Target, the nitrogenase molybdenum-iron cofactor biosynthesis protein NifB from bacteria (possibly a single domain): MLIAVTSRDGREINQHFGHAERFLIYEVDGGDARLVDERKIERYCTGESDHSQRAHILSSIAGALVGCRALVCAQIGPGPLMELERLGLEAFTADGPIKATLVELAKVL

Starting binder, a 116-residue nanobody: EVQLVESGGGQVETGGSLRLSCQASGSILNFLFMAWFRQRPGKEREFVATINLDGDSTTYGSSVKGRFTISRDNAKSTVYLQMNSLKPEDTAVYYCYAQGRLSKSWGQGTQVTVSS

A model of the two together, with the target as the first chain:
């Protein structure tokens, strides 16, 4: 299964959804997780965007996550969380080492 | 898996007040935040209020800001939504939500009906 993460350093899940400018895409299978892609996105939280611009950005973000079973980020607001779930993408919150965290999540998916 | 049970819904007149409760089956200190959502008739589920459980920071949807207050009682494993100055457009099923580390839970919902 494919799981997307937000990360500043490519080692830990340590980035807020709204501040991410890319997703790291991992394939998680049989107790292992490996990086398979990196997908650039527009940052969701700019502080100056109106509601219609945020909806457009979130739709673009959902498109970048095509084929992903889930997203894991350090924090995500309830608004974007609900929108992603409406689009069929489950969002989870955690911090810590990427690979160990994704293996743990895959057990409950 | 943590279960969430909402209560306190019912019928109230315009301008009235209700307090919703959401009781968790375990400690709410294990969550990163808890929130209330609602689904109005014929509408999508929408955000109402959230409380971060690491510092009591709160955020509200624009349609309820100034009228609704989210709060918590950790000893009772409960989050509250105080709803004041209720309007007919607040009529909805209200859902409790909790997000922890790699976990999330939804309540079953409680109906709030505000009559004219």
């Amino acid at each position: 299964m494919l799981i997307a993460v937000t990360s500043r350093d490519g080692r830990e899940i340590n980035q807020h959804f709204g501040h991410a400018e890319r997703f790291l895409i991992y394939e998680v299978d049989g107790g292992d997780a490996r990086l398979v892609d990196e997908r650039k996105i527009e940052r969701y939280c700019t502080g100056e965007s109106d509601h219609s611009q945020r909806a457009h950005i979130l739709s673009s973000i959902a498109g970048a996550l095509v084929g992903c079973r889930a997203l894991v980020c350090a924090q995500i607001g309830p608004g974007p969380l609900m929108e992603l779930e409406r689009l069929g993408l489950e969002a989870f919150t955690a911090d810590g080492p990427i690979k160990a965290t994704l293996v743990e999540l895959a057990k409950v998916l | 898996e943590v279960q969430l049970v909402e209560s306190g819904g019912g019928q109230v007149e315009t301008g009235g007040s209700l307090r919703l409760s959401c009781q968790a089956s375990g400690s709410i200190l294990n969550f990163l935040f808890m929130a209330w959502f609602r689904q109005r008739p014929g509408k999508e589920r929408e955000f109402v209020a959230t409380i971060n459980l690491d510092g009591d920071s709160t955020t509200y949807g624009s349609s309820v800001k100034g009228r609704f207050t989210i709060s918590r009682d950790n000893a009772k494993s409960t989050v509250y939504l105080q709803m004041n100055s209720l309007k007919p457009e607040d009529t909805a099923v209200y859902y409790c939500y909790a997000q922890g580390r790699l976990s999330k839970s939804w309540g079953q919902g409680t109906q709030v009906t505000v009559s004219s």

The site on NifB comprised a loop at I76 and G77, a helix bearing P78, L81, M82, E85 and R86, the stretch from E90 to D95 with its central strand, and a helix bearing T101, E104 and L105. Numbering is sequential along each chain and follows no antibody scheme.

In the starting nanobody, framework residues F37, E44, R45, F47 and W106 covered the first of these target helices. CDR3 lay along the strand, with the binder's K104 forming salt bridges to the target's E85 and E90. Each mutant was built from, and compared with, the best design so far, called the incumbent. All structures and outcomes here are model predictions, and experiments might show otherwise.

## Mutant 1: F33K and Q99L

F33 in CDR1 had grazed the target's I76, P78 and L81, while Q99 in CDR3 had hydrogen-bonded to its T93. With both substituted, predicted binding held about level, and the starting design stayed the incumbent. K33 only brushed I76, and L99 rested against T93. Nonpolar contact may have compensated for the lost hydrogen bond.

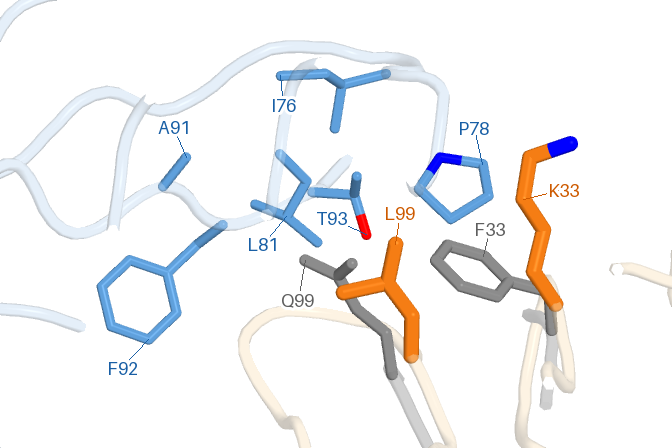
F33K and Q99L near target I76, P78, L81 and T93, with old side chains in gray, new ones in orange and target residues in blue. These views use one predicted model apiece and draw its polar contacts as dashes; some don't hold up in repeat predictions, and the text doesn't count them.

## Mutant 2: L102F

L102 in CDR3 had made a backbone-to-backbone hydrogen bond with the target's T93 and nestled against A94, T101, E104 and L105. With L102F applied, binding was presumably reduced. The complex could not be modelled reliably. A rigid ring may have fitted poorly between the target's strand and helix.

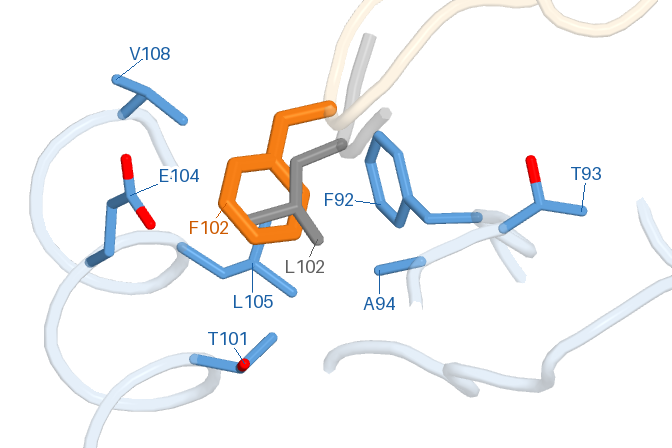
L102F near target T93, A94, T101, E104 and L105.

## Mutant 3: G100D and L102M

G100 in CDR3 had lightly touched the target's T93, close to the hollow that L102 filled. According to the structural model, the pair decreased binding. The mutant's placement was uncertain, so contacts offered no explanation and neither substitution could be singled out.

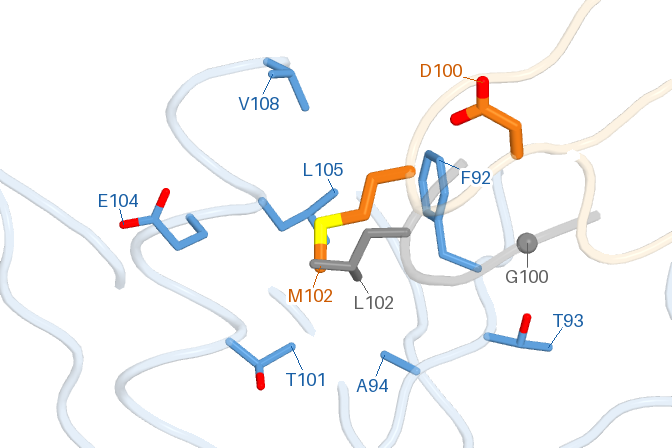
G100D and L102M near target T93, A94, E104 and L105.

## Mutant 4: Q99H

Q99, the hydrogen-bond partner of the target's T93, became histidine. Predicted binding improved greatly, and this mutant became the incumbent. H99 kept the bond and also leaned on the target's L81, while the binder's R45 gained a backbone hydrogen bond to the target's R86. A compact ring with polar nitrogens probably suited a spot where a hydroxyl lay beside nonpolar surface.

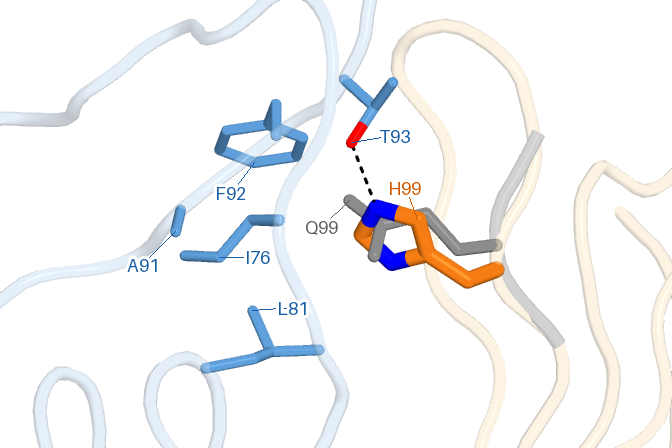
Q99H near target L81, F92 and T93.

## Mutant 5: F33Y, M34I and L53F

In the incumbent, F33 had rested on the target's P78; M34 in CDR1 and L53 in CDR2 had made no lasting contact. With the three substitutions applied, binding was presumably enhanced, and all were carried forward. Y33 stayed on P78 and added a hydrogen bond to the backbone of the target's I76, while I34 and F53 remained off the interface. The new hydroxyl was a plausible cause, though effects of the other two on loop shape could not be excluded.

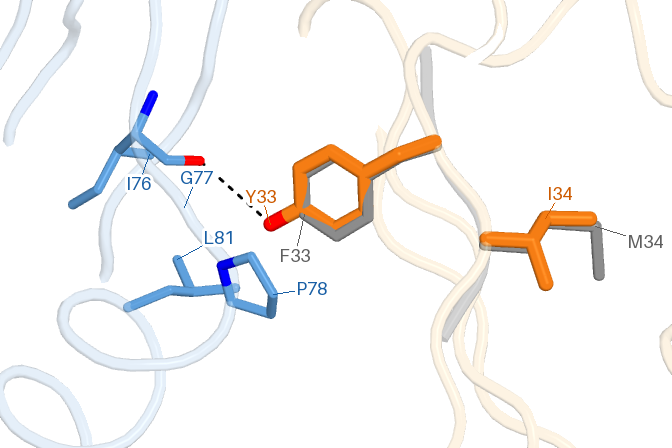
F33Y and M34I, with target I76, G77, P78 and L81.

## Mutant 6: Y97T

Y97, at the base of CDR3, had lain against the target's L81. In the model, Y97T sharply decreased binding. T97 made no lasting contact, and the binder's H99 lost its hold on the target's T93, although G100 gained a backbone hydrogen bond there. The tyrosine ring had probably both covered L81 and helped position the loop.

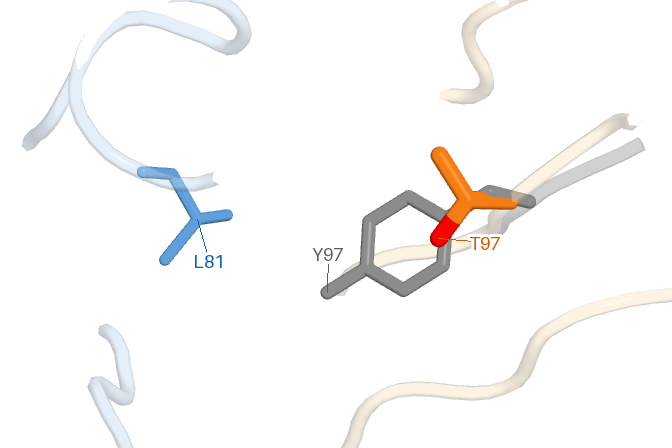
Y97T near target L81.

## Mutant 7: T50V and L102V

T50 in CDR2 had touched the target's P78, and L102 had reached from the strand to T101, E104 and L105. With valine at both positions, predicted binding worsened greatly. No dependable structure emerged. Valine may have been too short at 102, but removal of the T50 hydroxyl could also have mattered.

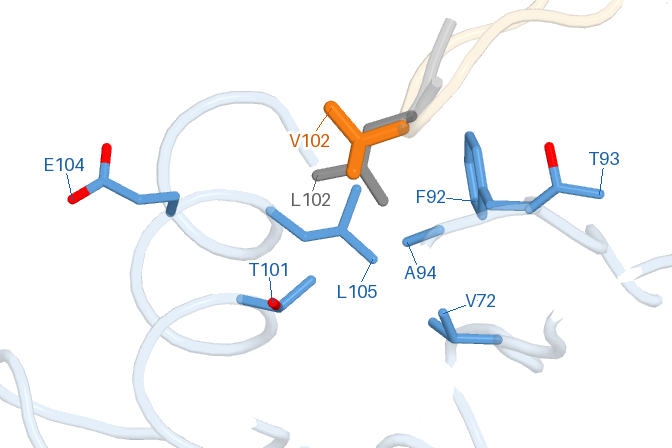
L102V near target A94, T101, E104 and L105.

## Mutant 8: T50S, Y97F and L102Y

T50 had met the target's P78, Y97 its L81, and L102 the hollow beside A94. With these substitutions applied, binding was presumably much reduced. The model could not place the binder with confidence. The result was consistent with the earlier ring at 102, and said little about S50 or F97 individually.

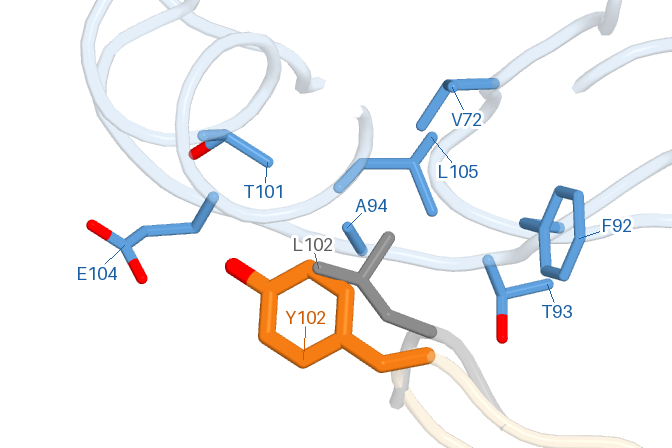
L102Y near target A94, T101, E104 and L105.

## Mutant 9: T50I

T50, which had bordered the target's P78, was substituted alone. The model indicated that T50I decreased binding. I50 still lay against P78, so the contacts did not explain the decline. Extra bulk or the missing hydroxyl may have been responsible.

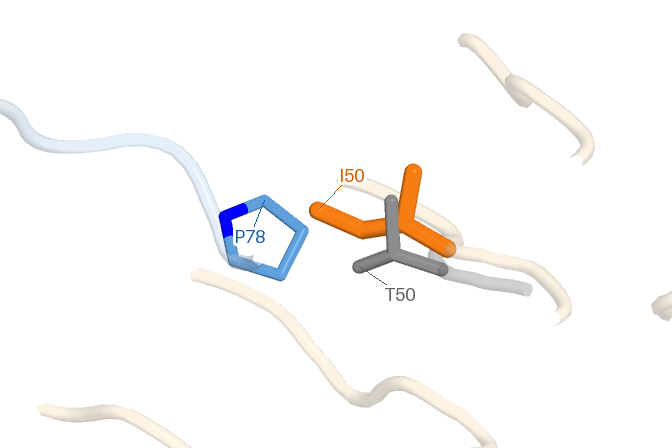
T50I near target P78.

## Mutant 10: Y33M and R101N

Y33 had hydrogen-bonded to the target's I76 backbone and covered P78. R101 in CDR3 had touched the target's A94 and formed a salt bridge with E104. Predicted binding worsened greatly, and no reliable complex was obtained. Methionine has no side-chain hydrogen-bond donor and asparagine no charge, so either loss could have contributed.

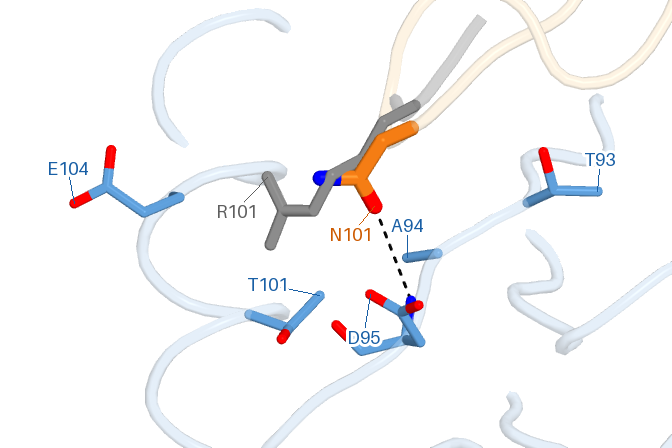
R101N near target A94, D95 and E104.

## Mutant 11: D54I and L102M

D54 in CDR2 had made no lasting contact, whereas L102 had touched the target's A94, T101, E104 and L105. With both substituted, binding was presumably reduced. I54 stayed off the target, and M102 kept the backbone bond to T93 but lost T101. The binder's H99 no longer pressed against T93, though R101 gained a salt bridge with the target's D95. Unbranched methionine may have filled the hollow less well, but D54I was not tested separately.

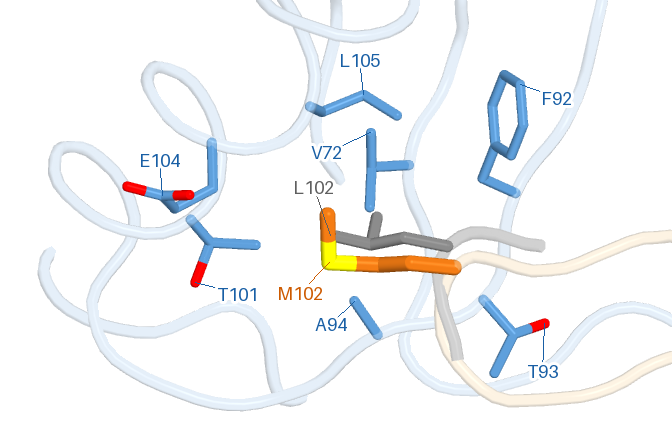
L102M near target A94, T101, E104 and L105.

## Mutant 12: H99Q

H99 had lain against the target's L81 and T93, hydrogen-bonding to the latter. According to the model, restoring glutamine greatly decreased binding. Q99 retained its contacts with T93 but lost L81. This mirrored mutant 4 and suggested that the ring offered a fit that the hydrogen bond alone could not supply.

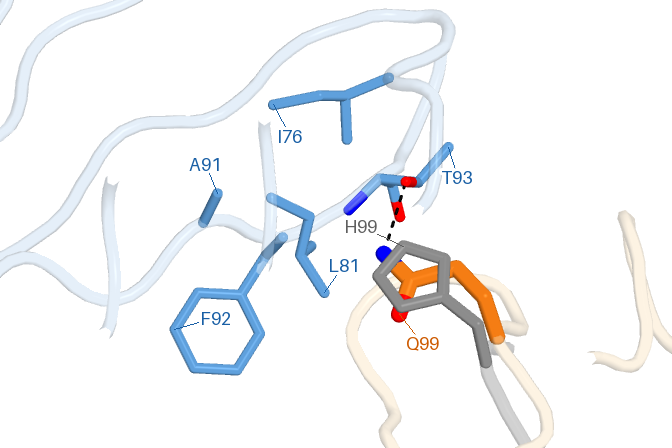
H99Q near target L81, F92 and T93.

## Mutant 13: Y33W and G55D

Y33 had engaged the target's I76 backbone and P78, while G55 in CDR2 had lacked any lasting contact. Predicted binding improved, and the double mutant became the incumbent. W33 kept the hydrogen bond and spread over both G77 and P78; D55 stayed off the target. The binder's H99 lost its packing against the target's L81 and T93, and K104 its salt bridge to E90. The broader indole may have outweighed those losses, although a contribution from D55 remained possible.

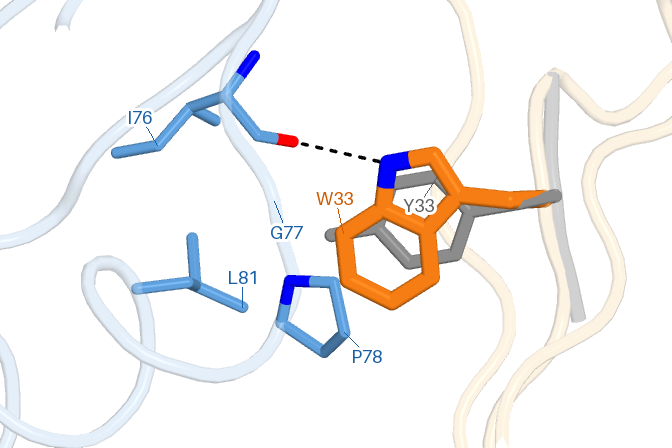
Y33W near target I76, G77 and P78.

## Mutant 14: R101H and L102I

R101 had paired with the target's E104, and L102 had spanned A94, T101, E104 and L105. With both substitutions applied, binding was presumably reduced. Both new residues touched A94 and the backbone bond to T93 survived, but neither reached the helix. Histidine is shorter than arginine and mostly uncharged, and isoleucine branches closer to the backbone than leucine, so both may have fallen short.

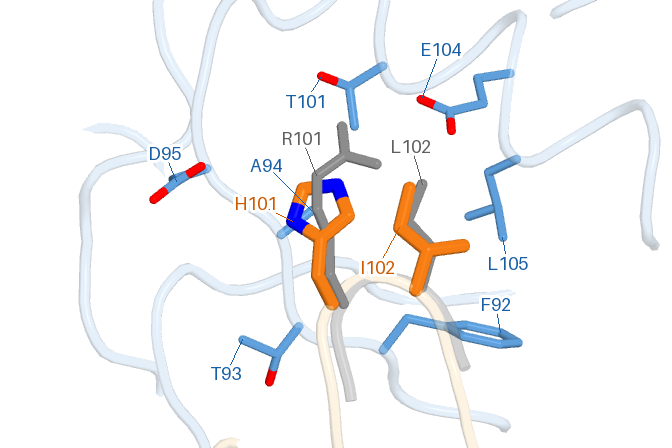
R101H and L102I near target A94, T101, E104 and L105.

## Mutant 15: W33N

W33 had covered the target's G77 and P78 and hydrogen-bonded to the I76 backbone. In the model, W33N decreased binding severely. N33 made no lasting contact, and the binder's L32 lost the target's T93. New contacts from H99 and G100 to T93, and from K104 to E90, did not compensate. Asparagine can donate a hydrogen bond, but it probably lacked the necessary reach and surface.

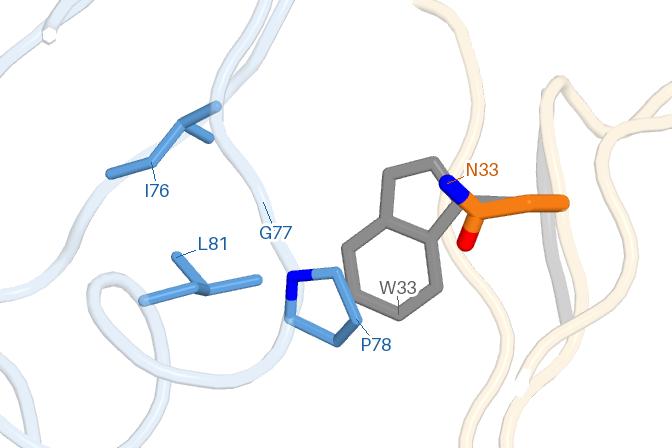
W33N near target I76, G77 and P78.

## Mutant 16: L32D

L32 in CDR1 had rested against the target's T93. With aspartate there, predicted binding worsened. D32 only skimmed T93, although the binder's K104 regained its salt bridge with the target's E90. A short, charged side chain was probably a poor replacement for nonpolar cover over the threonine.

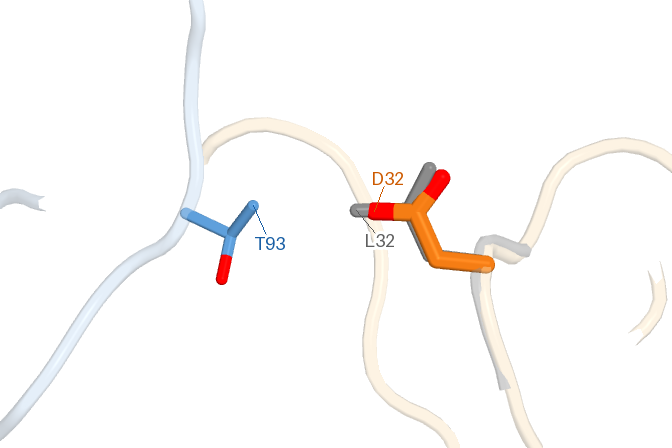
L32D near target T93.

## Mutant 17: W33F, H99Q and G100R

W33 had held the target's I76 to P78 loop, H99 had touched F92 and hydrogen-bonded to T93, and G100 had grazed T93. With all three substituted, binding was presumably much reduced. F33 merely brushed I76 and L81, Q99 bonded to T93 and the A91 backbone, and R100 scarcely met T93. The binder's R45 lost its bond to the target's R86, while K104 regained E90. H99Q had been costly alone, and phenylalanine's lack of a donor may have added to the decline.

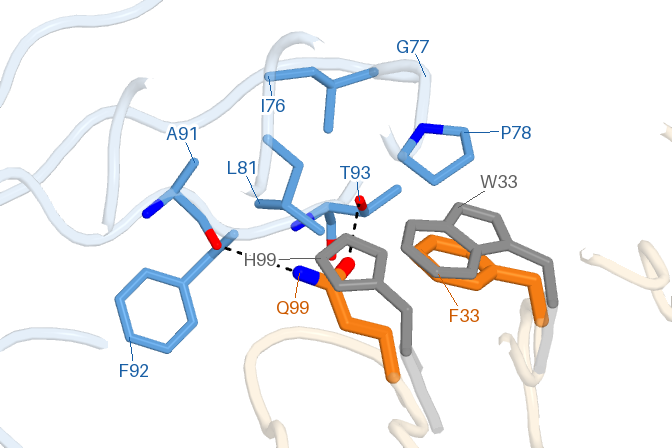
W33F and H99Q near target I76, P78, L81, A91 and T93.

## Mutant 18: Y97S and G100N

Y97 had covered the target's L81, and G100 had lightly touched T93. According to the model, the pair greatly decreased binding. S97 made no lasting contact and N100 only grazed T93, although the binder's A35 settled against P78 and H99 against L81 and T93. As with Y97T, loss of the large ring was the likely cause, though N100 may have shared in it.

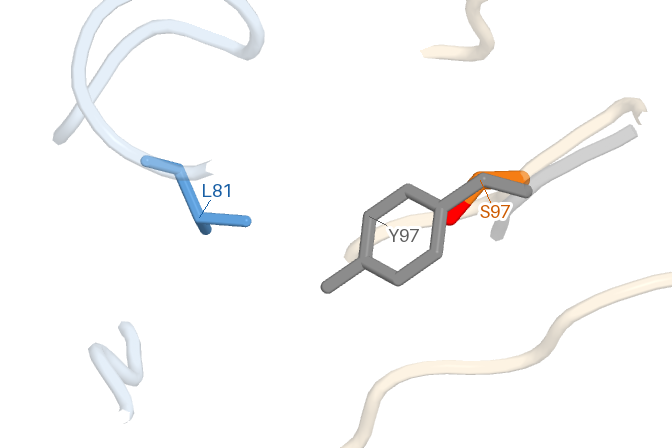
Y97S near target L81.

## Mutant 19: A35F and Y97V

A35 in CDR1 had just reached the target's P78, and Y97 had lain on L81. Predicted binding worsened greatly, and the binder's position could not be established. Phenylalanine may have crowded P78, or valine may have left L81 uncovered.

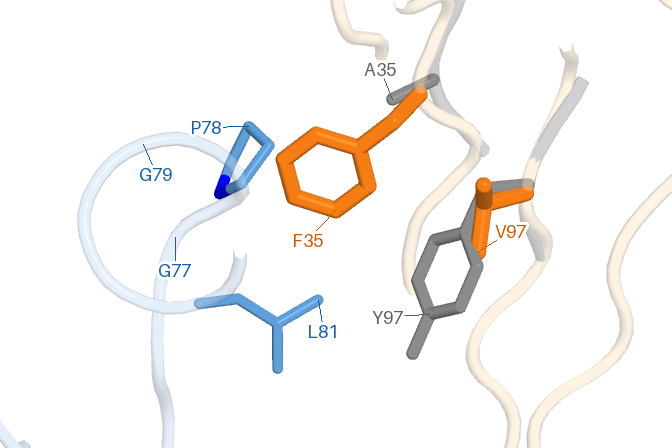
A35F and Y97V laid onto the earlier design's pose, near target P78 and L81.

## The best design and what the site favored

The best design overall was mutant 13: EVQLVESGGGQVETGGSLRLSCQASGSILNFLWIAWFRQRPGKEREFVATINFDDDSTTYGSSVKGRFTISRDNAKSTVYLQMNSLKPEDTAVYYCYAHGRLSKSWGQGTQVTVSS

It differed from the start by F33W, M34I, L53F, G55D and Q99H. Its predicted binding was far better, and its interface was modelled with confidence.

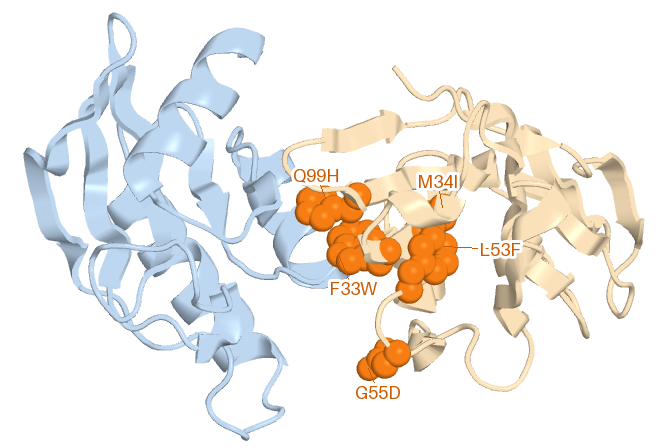
The whole final complex, with the target in pale blue, the binder in pale orange and side chains that differ from the start as orange spheres.

The predictions favored rings that could also hydrogen-bond at two binder positions: tryptophan, or tyrosine, at 33 for the target's I76 to P78 loop, and histidine at 99 for F92 and T93. They also favored keeping the large Y97 over the target's L81, nonpolar L32 on T93, small T50 beside P78, and L102 between strand and helix. Positively charged R101 opposite the target's E104 appeared useful, though it was never substituted alone.

Framework residues F37, F47, R45 and W106 covered the target's P78 and M82, while the binder's E44 and K104 formed salt bridges with the target's R86 and E85, respectively. None of these was varied. I34, F53 and D55 made no lasting contact, and their individual value remained unknown.

The predictions argued against small residues at 33 or 97, glutamine at 99, aspartate at 32 and isoleucine at 50. Every mutant that replaced L102 also fared worse, though only phenylalanine was tested there alone. Extra polar contacts did not make up for lost shape: the modelled site favored close cover of P78, L81 and the hollow beside A94, with hydrogen bonds to I76 and T93.